The target is a sugar epimerase from Niabella.

Target sequence: MRPAIIYGGAHNDVRGALLFNNSFDAGPVKRIYTIAHNDETFVRGWIGHEIEHRWFTVLSGSFRITVLPVTDWHQPDLNPSQALSFDLDAVQLDVLHIPPGHLFSLQATAVDARILVMADRAMGAESDEHRFPVG

Starting binder sequence: GLSREELRARLARGLVEAYERGEGIEIVPFSPNQWVLMLRVPITLKNGSERRIVFLVPATEDGRELSDEEVYAGMDEKLDVEMKYPDELAELIQ

In silico complex, binder last:
């Protein structure tokens, strides 16, 4: 399964804005939290999961999310020819889905950026998370 | 909507244009001695809004700067990866 953006939408009128995502199935989500970065130079990663799914949506500002597939969790190949990159902003509630078997990194590309993180495994479930230094 | 072949051709044109014009392009470090080109290709979604697809194309190999021909080959590789998942691209072409 490939990481992909599930595109949302926006409706604007005199009352304000309604951002929505009718293509995103939120049913599997068991856990949520937000991340804000202090500046645009910090890269959070590499982080990945053997079985957990992740979904990301930007609440304010923008983020760059870089994704690498993993075939060997003991020695992942940091090969840019296999990497995907996604620019997410807060315009229309776009949701990036990162399936298991991938590493990802997060970098704010605007000041005061905040990203919502969603996962399909509850707090306290057996950990399947891996972390590796960003270069 | 566009056929798979037409979509690939459109994305390929966008990559070449971004690279040759230097617009929507950024050179970034990926790892030590490995730099990539971030090439942003504009596309129109079904709802009429515009987005950019981001492609990471190698700019170096073992510290050596790649030639234009090697960059174009890298673009073809990235397009092949994208075209394996045409359903994920369906929102971009209609």
């Amino acid at each position: 399964m490939r990481p992909a953006i599930i595109y949302g939408g926006a409706h604007n009128d005199v009352r304000g804005a309604l951002l929505f995502n009718n293509s995103f199935d939120a049913g599997p989500v068991k856990r949520i939290y937000t991340i804000a970065h202090n500046d645009e130079t910090f890269v959070r990663g590499w982080i990945g999961h053997e079985i957990e799914h992740r979904w990301f949506t930007v609440l304010s500002g923008s983020f760059r999310i870089t994704v690498l597939p993993v075939t060997d969790w003991h020695q992942p190949d940091l090969n840019p020819s296999q990497a995907l990159s996604f620019d997410l902003d807060a315009v229309q509630l776009d949701v990036l889905h990162i399936p298991p078997g991938h590493l990802f990194s997060l970098q704010a590309t605007a000041v005061d950026a905040r990203i919502l993180v969603m996962a399909d495994r509850a707090m306290g479930a057996e950990s399947d998370e891996h972390r590796f230094p960003v270069g | 909507g566009l056929s798979r072949e037409e979509l690939r051709a459109r994305l390929a044109r966008g990559l070449v244009e971004a690279y040759e014009r230097g617009e929507g392009i950024e050179i970034v470090p990926f790892s030590p001695n490995q730099w990539v080109l971030m090439l942003r290709v504009p596309i129109t979604l079904k709802n009429g809004s515009e987005r950019r697809i981001v492609f990471l194309v190698p700019a170096t190999e073992d510290g050596r700067e790649l030639s234009d021909e090697e960059v174009y080959a890298g673009m073809d590789e990235k397009l092949d990866v994208e075209m394996k998942y045409p359903d994920e691209l369906a929102e971009l072409i209609q």

Every structure and every effect on binding here is a computational prediction, not a measurement.

In what direction, if any, would Q34K, M38A and L56K together move predicted binding?

Result: Sharply downward. In the starting binder, the first reference, Gln34 and Met38 on strand 2 rest against the target's Pro80 and Arg64, and Leu56 on strand 3 meets its Ala83 and Ser85. The mutant cannot be placed reliably. Lost packing and added positive charge are both possible causes, and no single swap can be blamed.

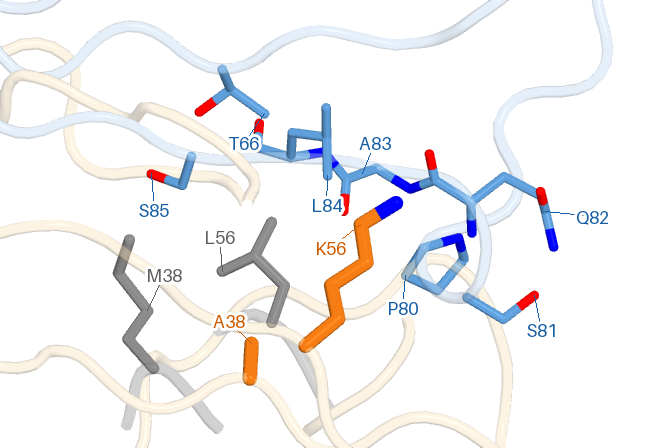
L56K and M38A, overlaid on the earlier pose near target Thr66 and Pro80 to Ser85, with old side chains gray, new ones orange and target residues blue. In every panel, a dashed line is a polar contact in that particular model; only those that persist from model to model count as bonds in the text.

What is the predicted binding consequence of E77D?

Result: Greatly reduced binding. Glu77, on the binder's helix 2, only grazes the target's Ser81 and Gln82. Aspartate keeps the charge on a shorter side chain, yet the mutant has no dependable pose. Such faint contacts do not explain the drop.

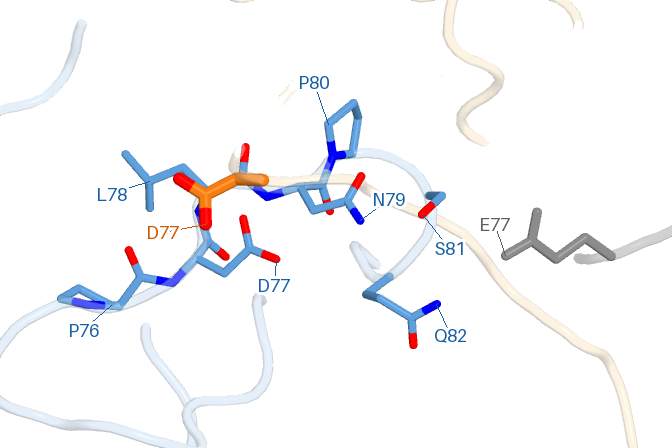
E77D, overlaid on the earlier pose beside target Pro76 to Gln82.

With L39I, would the binder be expected to hold the target more firmly?

Result: Yes, far more firmly. Neither side chain at this strand 2 position keeps contact with the target, but the binder's Arg51 gains a hydrogen bond to the backbone of target Gly8. Isoleucine's branched shape suits strands, so it may help indirectly by steadying the sheet. This mutant becomes the reference.

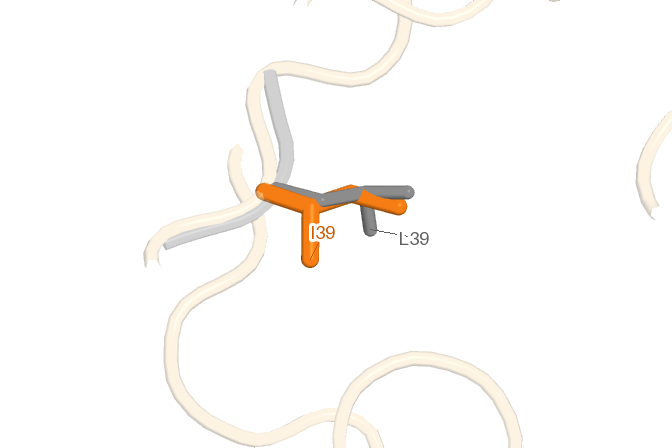
L39I, with no target residue near enough to draw.

Is the combination of M38S, L56D and L66Y predicted to be harmful or helpful?

Result: Helpful, apparently. On strand 3, Asp56 hydrogen-bonds to the target's Ser85 where leucine merely packed, a plausible benefit of meeting a hydroxyl with a polar partner. Ser38 on strand 2 only brushes target Arg64, and loop position 66 stays off the interface.

Elsewhere, binder Phe30 trades target Ala83 for Leu78, and Val36 leaves target Pro80. Binder Glu77 gains a hydrogen bond to target Ser81, while Lys78 loses its bond to that residue's backbone. The credit cannot be divided, and all three swaps join L39I in the reference.

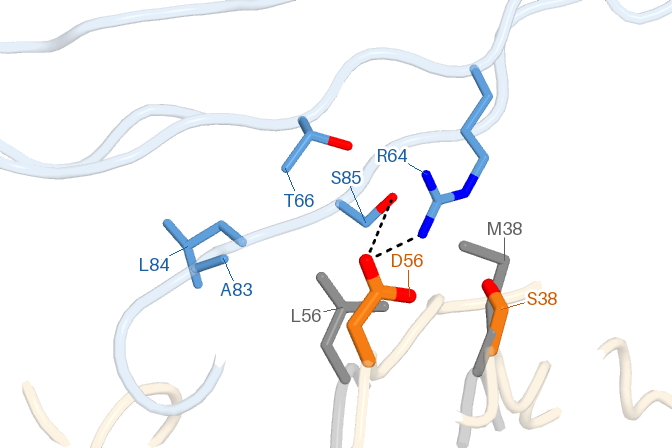
L56D and M38S with target Arg64, Thr66, Ala83, Leu84 and Ser85.

Which way, if either, would G14A, E69A and K78S shift predicted binding?

Result: Steeply downward. Lys78, on the binder's helix 2, hydrogen-bonds to the backbone of target Pro80 and Ala83 and lies against Ser81. Serine, much shorter, barely reaches Ser81. Binder Arg51 also loses its hydrogen bonds to target Gly8 and Gln92. Positions 14 (helix 1) and 69 (helix 2) make no lasting target contact, so the lysine is the natural suspect, though it is not tested alone.

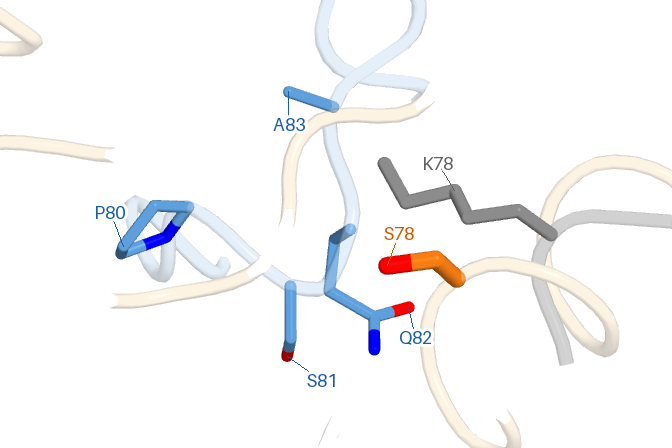
K78S beside target Pro80, Ser81, Gln82 and Ala83.

How would you sum up the computed effect of E82K on binding?

Result: Reduced binding. Glu82, on the binder's helix 2, forms a salt bridge with the target's Arg2. Lysine instead meets target Leu84 and hydrogen-bonds to the backbone of Ser85. The binder seems to shift: its Pro29 settles against target Val43 and Val134, while its Pro32, Leu45 and Arg51 lose hold of target Gly135, Tyr7 and Gly8, respectively. The new contacts probably cannot repay the lost charge pairing.

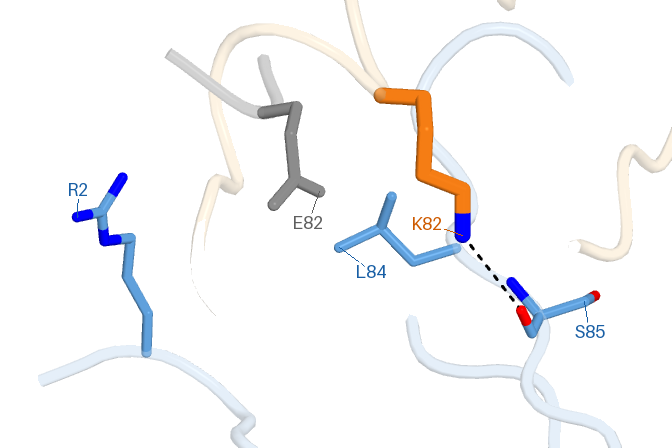
E82K with target Arg2, Leu84 and Ser85.

Would W35F, E82K and K84E together give a firmer predicted grip?

Result: No, a far weaker one. The bridge to target Arg2 is again gone, and binder Lys82 only skims target Leu84, Ser85 and Phe86. Glu84, also on helix 2, scarcely touches Arg2, so it does not stand in for Glu82. Position 35 on strand 2 has no steady target contact. The drop exceeds that of E82K alone, suggesting a further cost from W35F, K84E or both.

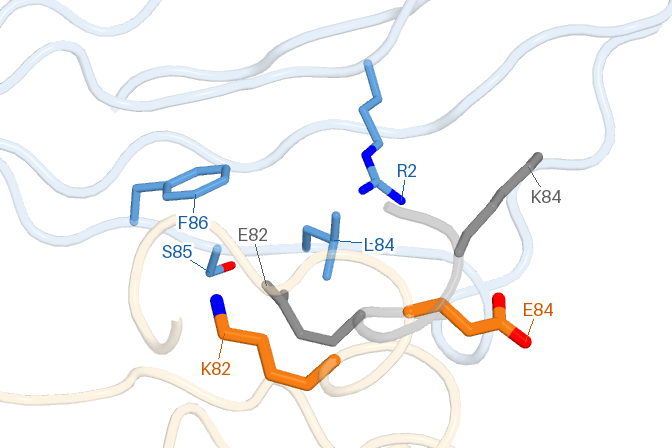
E82K and K84E with target Arg2, Leu84, Ser85 and Phe86.

Is S31A expected to harm or help?

Result: It appears very harmful. Ser31, on the binder's strand 1, has no stable target contact, whereas alanine packs against target Leu78 and forms a backbone hydrogen bond with Val134. Meanwhile binder Pro32, Arg51 and Pro58 lose their contacts with target Gly135, Gly8 and Ser81, respectively. Removing the hydroxyl may let the strand settle in a way that costs more elsewhere than it gains locally.

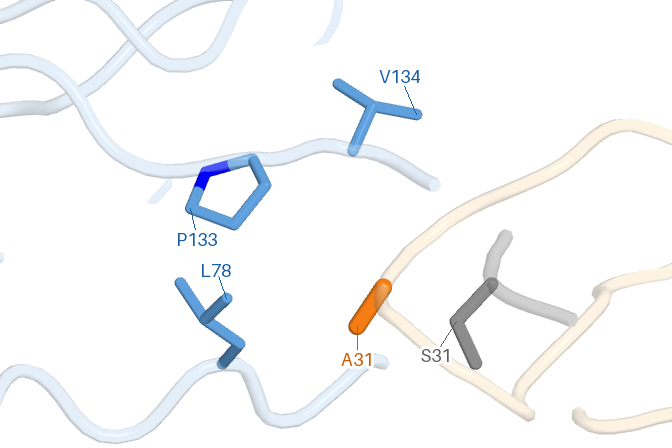
S31A with target Leu78, Pro133 and Val134.

In what direction, if any, would G14A, K84E and A90L move computed binding?

Result: Downward. These positions, on helices 1, 2 and 3, have no steady target contact before or after. Binder Glu77 loses its hydrogen bond to target Ser81, while Lys78 regains one to that residue's backbone and Phe30 returns to target Ala83. These small exchanges do not clearly account for the decline.

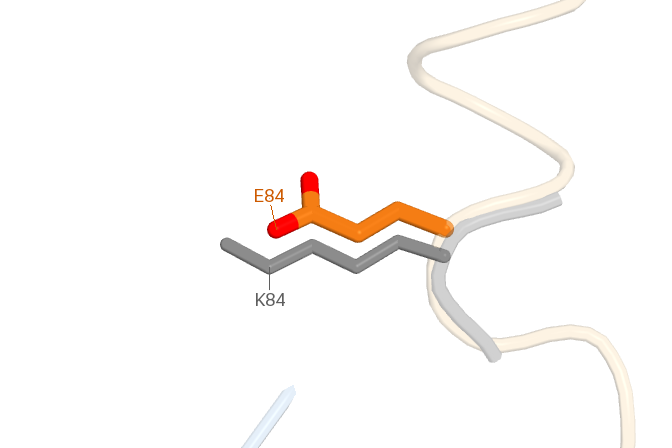
K84E, with no target residue within drawing range.

What does E77Y mean for predicted binding?

Result: Essentially unaltered binding. In the reference, Glu77 on helix 2 hydrogen-bonds to the target's Ser81 and Gln82. Tyrosine keeps a bond to Gln82 and packs against Ser81, and binder Lys78 regains its bond to the Ser81 backbone. Negative charge therefore seems dispensable here, and reach may matter more, which would fit the earlier result with the shorter aspartate. The reference keeps glutamate.

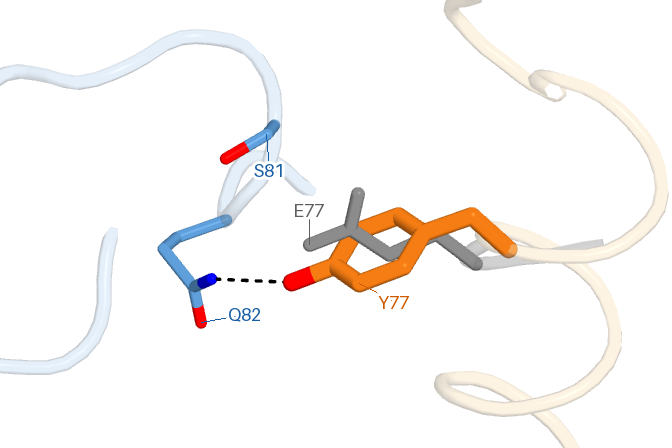
E77Y beside target Ser81 and Gln82.

Would I27L make the modelled binder hold on more firmly?

Result: No, about as firmly as before. Neither residue at this strand 1 position engages the target, and the two are similar in size and hydrophobicity. The swap is not kept.

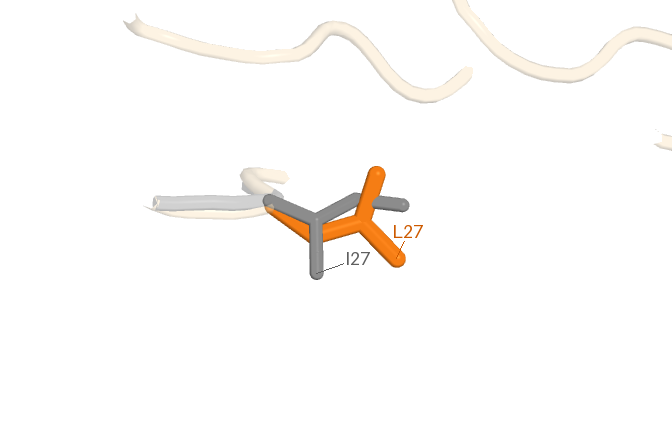
I27L, with no target residue close enough to show.

Is R21S harmful or helpful to predicted binding?

Result: Neither, apparently. Position 21 on helix 1 stays clear of the target, which probably explains why its charge can go. Binder Ser38 picks up a hydrogen bond to target Arg64 without evident benefit, and the reference is unchanged.

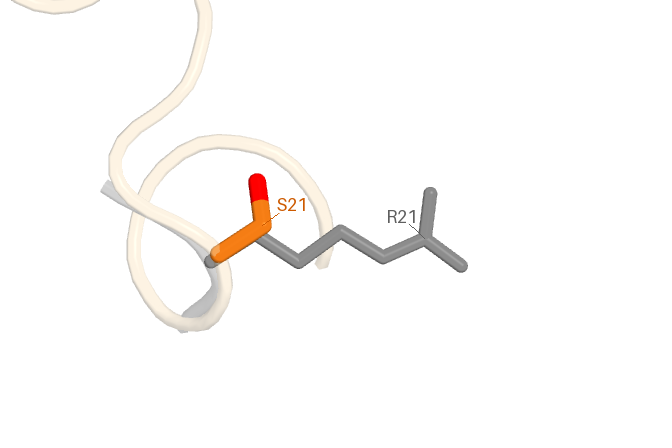
R21S, with no target residue nearby to draw.

Where would F30W, R51Y and E82A together take predicted binding?

Result: Far downward. On strand 1, Phe30 nestles among the target's Trp46, Leu68, Leu78, Asn79 and Pro80. The larger tryptophan also reaches Thr66 and Ala83 and hydrogen-bonds to the Leu78 backbone. On strand 3, Tyr51 still touches target Tyr7 and hydrogen-bonds to Gln92 and Asp94, but lacks arginine's salt bridge to Asp94 and bond to Gly8.

Ala82 on helix 2 gives up target Arg2, although the binder's Asp87 now pairs with it. Losing the original salt bridges may outweigh the extra ring contacts, but the swaps cannot be judged separately.

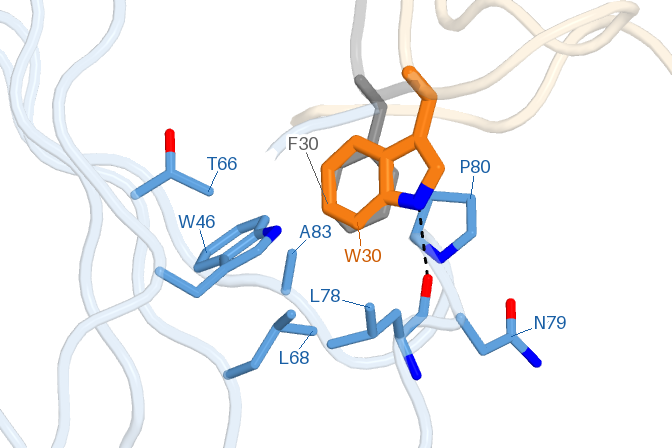
F30W among target Trp46, Thr66, Leu68, Leu78, Asn79, Pro80 and Ala83.

What is the expected binding consequence of P58L, E77K and A90L?

Result: Much reduced binding. Pro58 on strand 3 rests on the target's Ser81, whereas leucine only brushes Pro80. Lys77 on helix 2 loses glutamate's hydrogen bonds to target Ser81 and Gln82, and position 90 on helix 3 remains out of contact. Binder Arg51 also slips from target Tyr7 and Gly8. A looser fit around Ser81 may unseat the binder more widely, though no one swap is singled out.

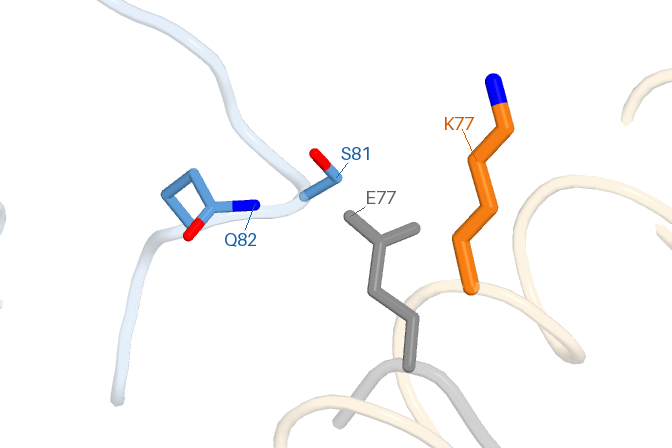
E77K beside target Ser81 and Gln82.

With F30Y, P58I and L92V, is the binder predicted to hold on more tightly?

Result: No, much less tightly. Tyr30 on strand 1 keeps target Trp46 and Pro80, adds Thr66 and hydrogen-bonds to the Leu78 backbone, but no longer packs on Leu68, Leu78 or Asn79. Its hydroxyl may fit this largely nonpolar patch poorly. Ile58 on strand 3 loses target Ser81, and the shorter Val92 on helix 3 loses target Tyr7. Any of these could contribute.

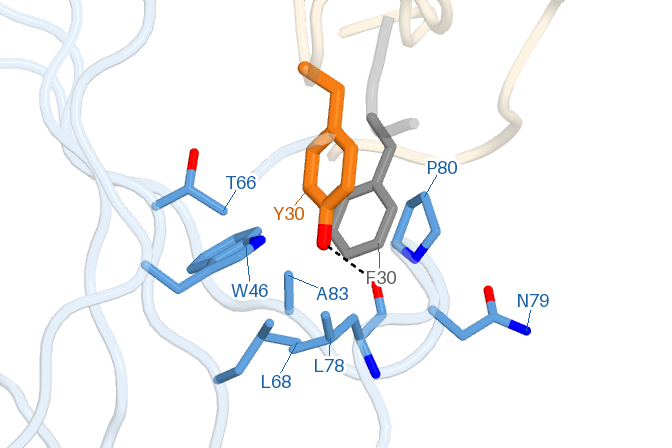
F30Y among target Trp46, Thr66, Leu68, Leu78, Asn79, Pro80 and Ala83.

Is Q34R predicted to harm or help?

Result: Neither, it seems. Like glutamine, arginine at this strand 2 position lies against the target's Pro80. It adds a hydrogen bond to the backbone of target Leu78, while binder Pro58 loses target Ser81, and these changes may cancel. Positive charge here appears tolerable, but the swap is not adopted.

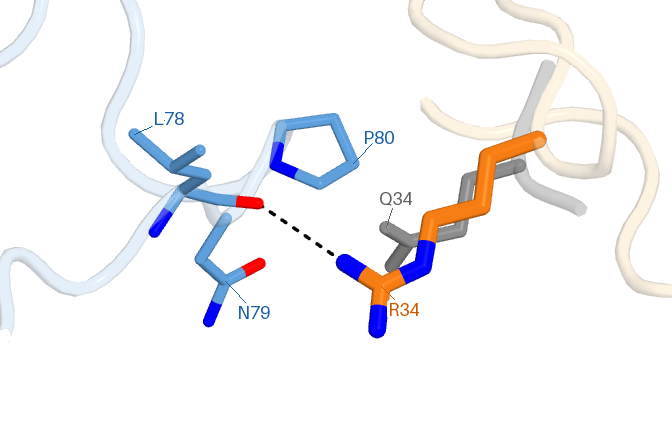
Q34R with target Leu78, Asn79 and Pro80.

The best design overall carries M38S, L39I, L56D and L66Y, and is predicted to bind far better than the starting binder.

Final binder sequence: GLSREELRARLARGLVEAYERGEGIEIVPFSPNQWVLSIRVPITLKNGSERRIVFDVPATEDGREYSDEEVYAGMDEKLDVEMKYPDELAELIQ

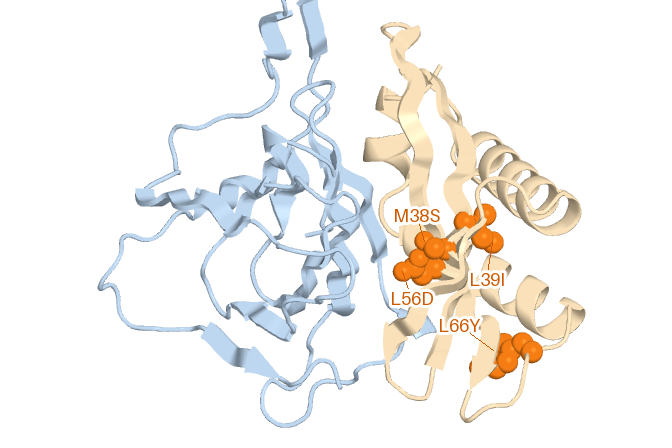
The final complex, with the target pale blue, the binder pale orange and side chains that differ from the start as orange spheres.

For this target, the predictions favor an aromatic ring at binder position 30, as Phe30 supplies, against the target's Trp46, Leu68 and Leu78 to Pro80. They favor complementary charges: binder Glu82 with target Arg2, binder Arg40 with target Asp87, and binder Arg51 with target Asp94, where it also bonds to Gly8 and Gln92. Along the target's Pro80 to Ser85, the preferred binder offers long hydrogen-bonding side chains at 77 and 78, a compact Pro58 and a polar Asp56. Binder Leu45 and Leu92 provide nonpolar cover for target Tyr7, and Ile39 seems to help without touching the target. Of these choices, only Ile39 and Glu82 are shown to matter by single swaps, so the rest are less certain.

The predictions argue against lysine at 82, aspartate at 77 and alanine at 31 and, more tentatively, against shortening Lys78 or replacing Pro58. They also disfavor new contacts that come at the expense of those with the target's Arg2, Tyr7 and Gly8.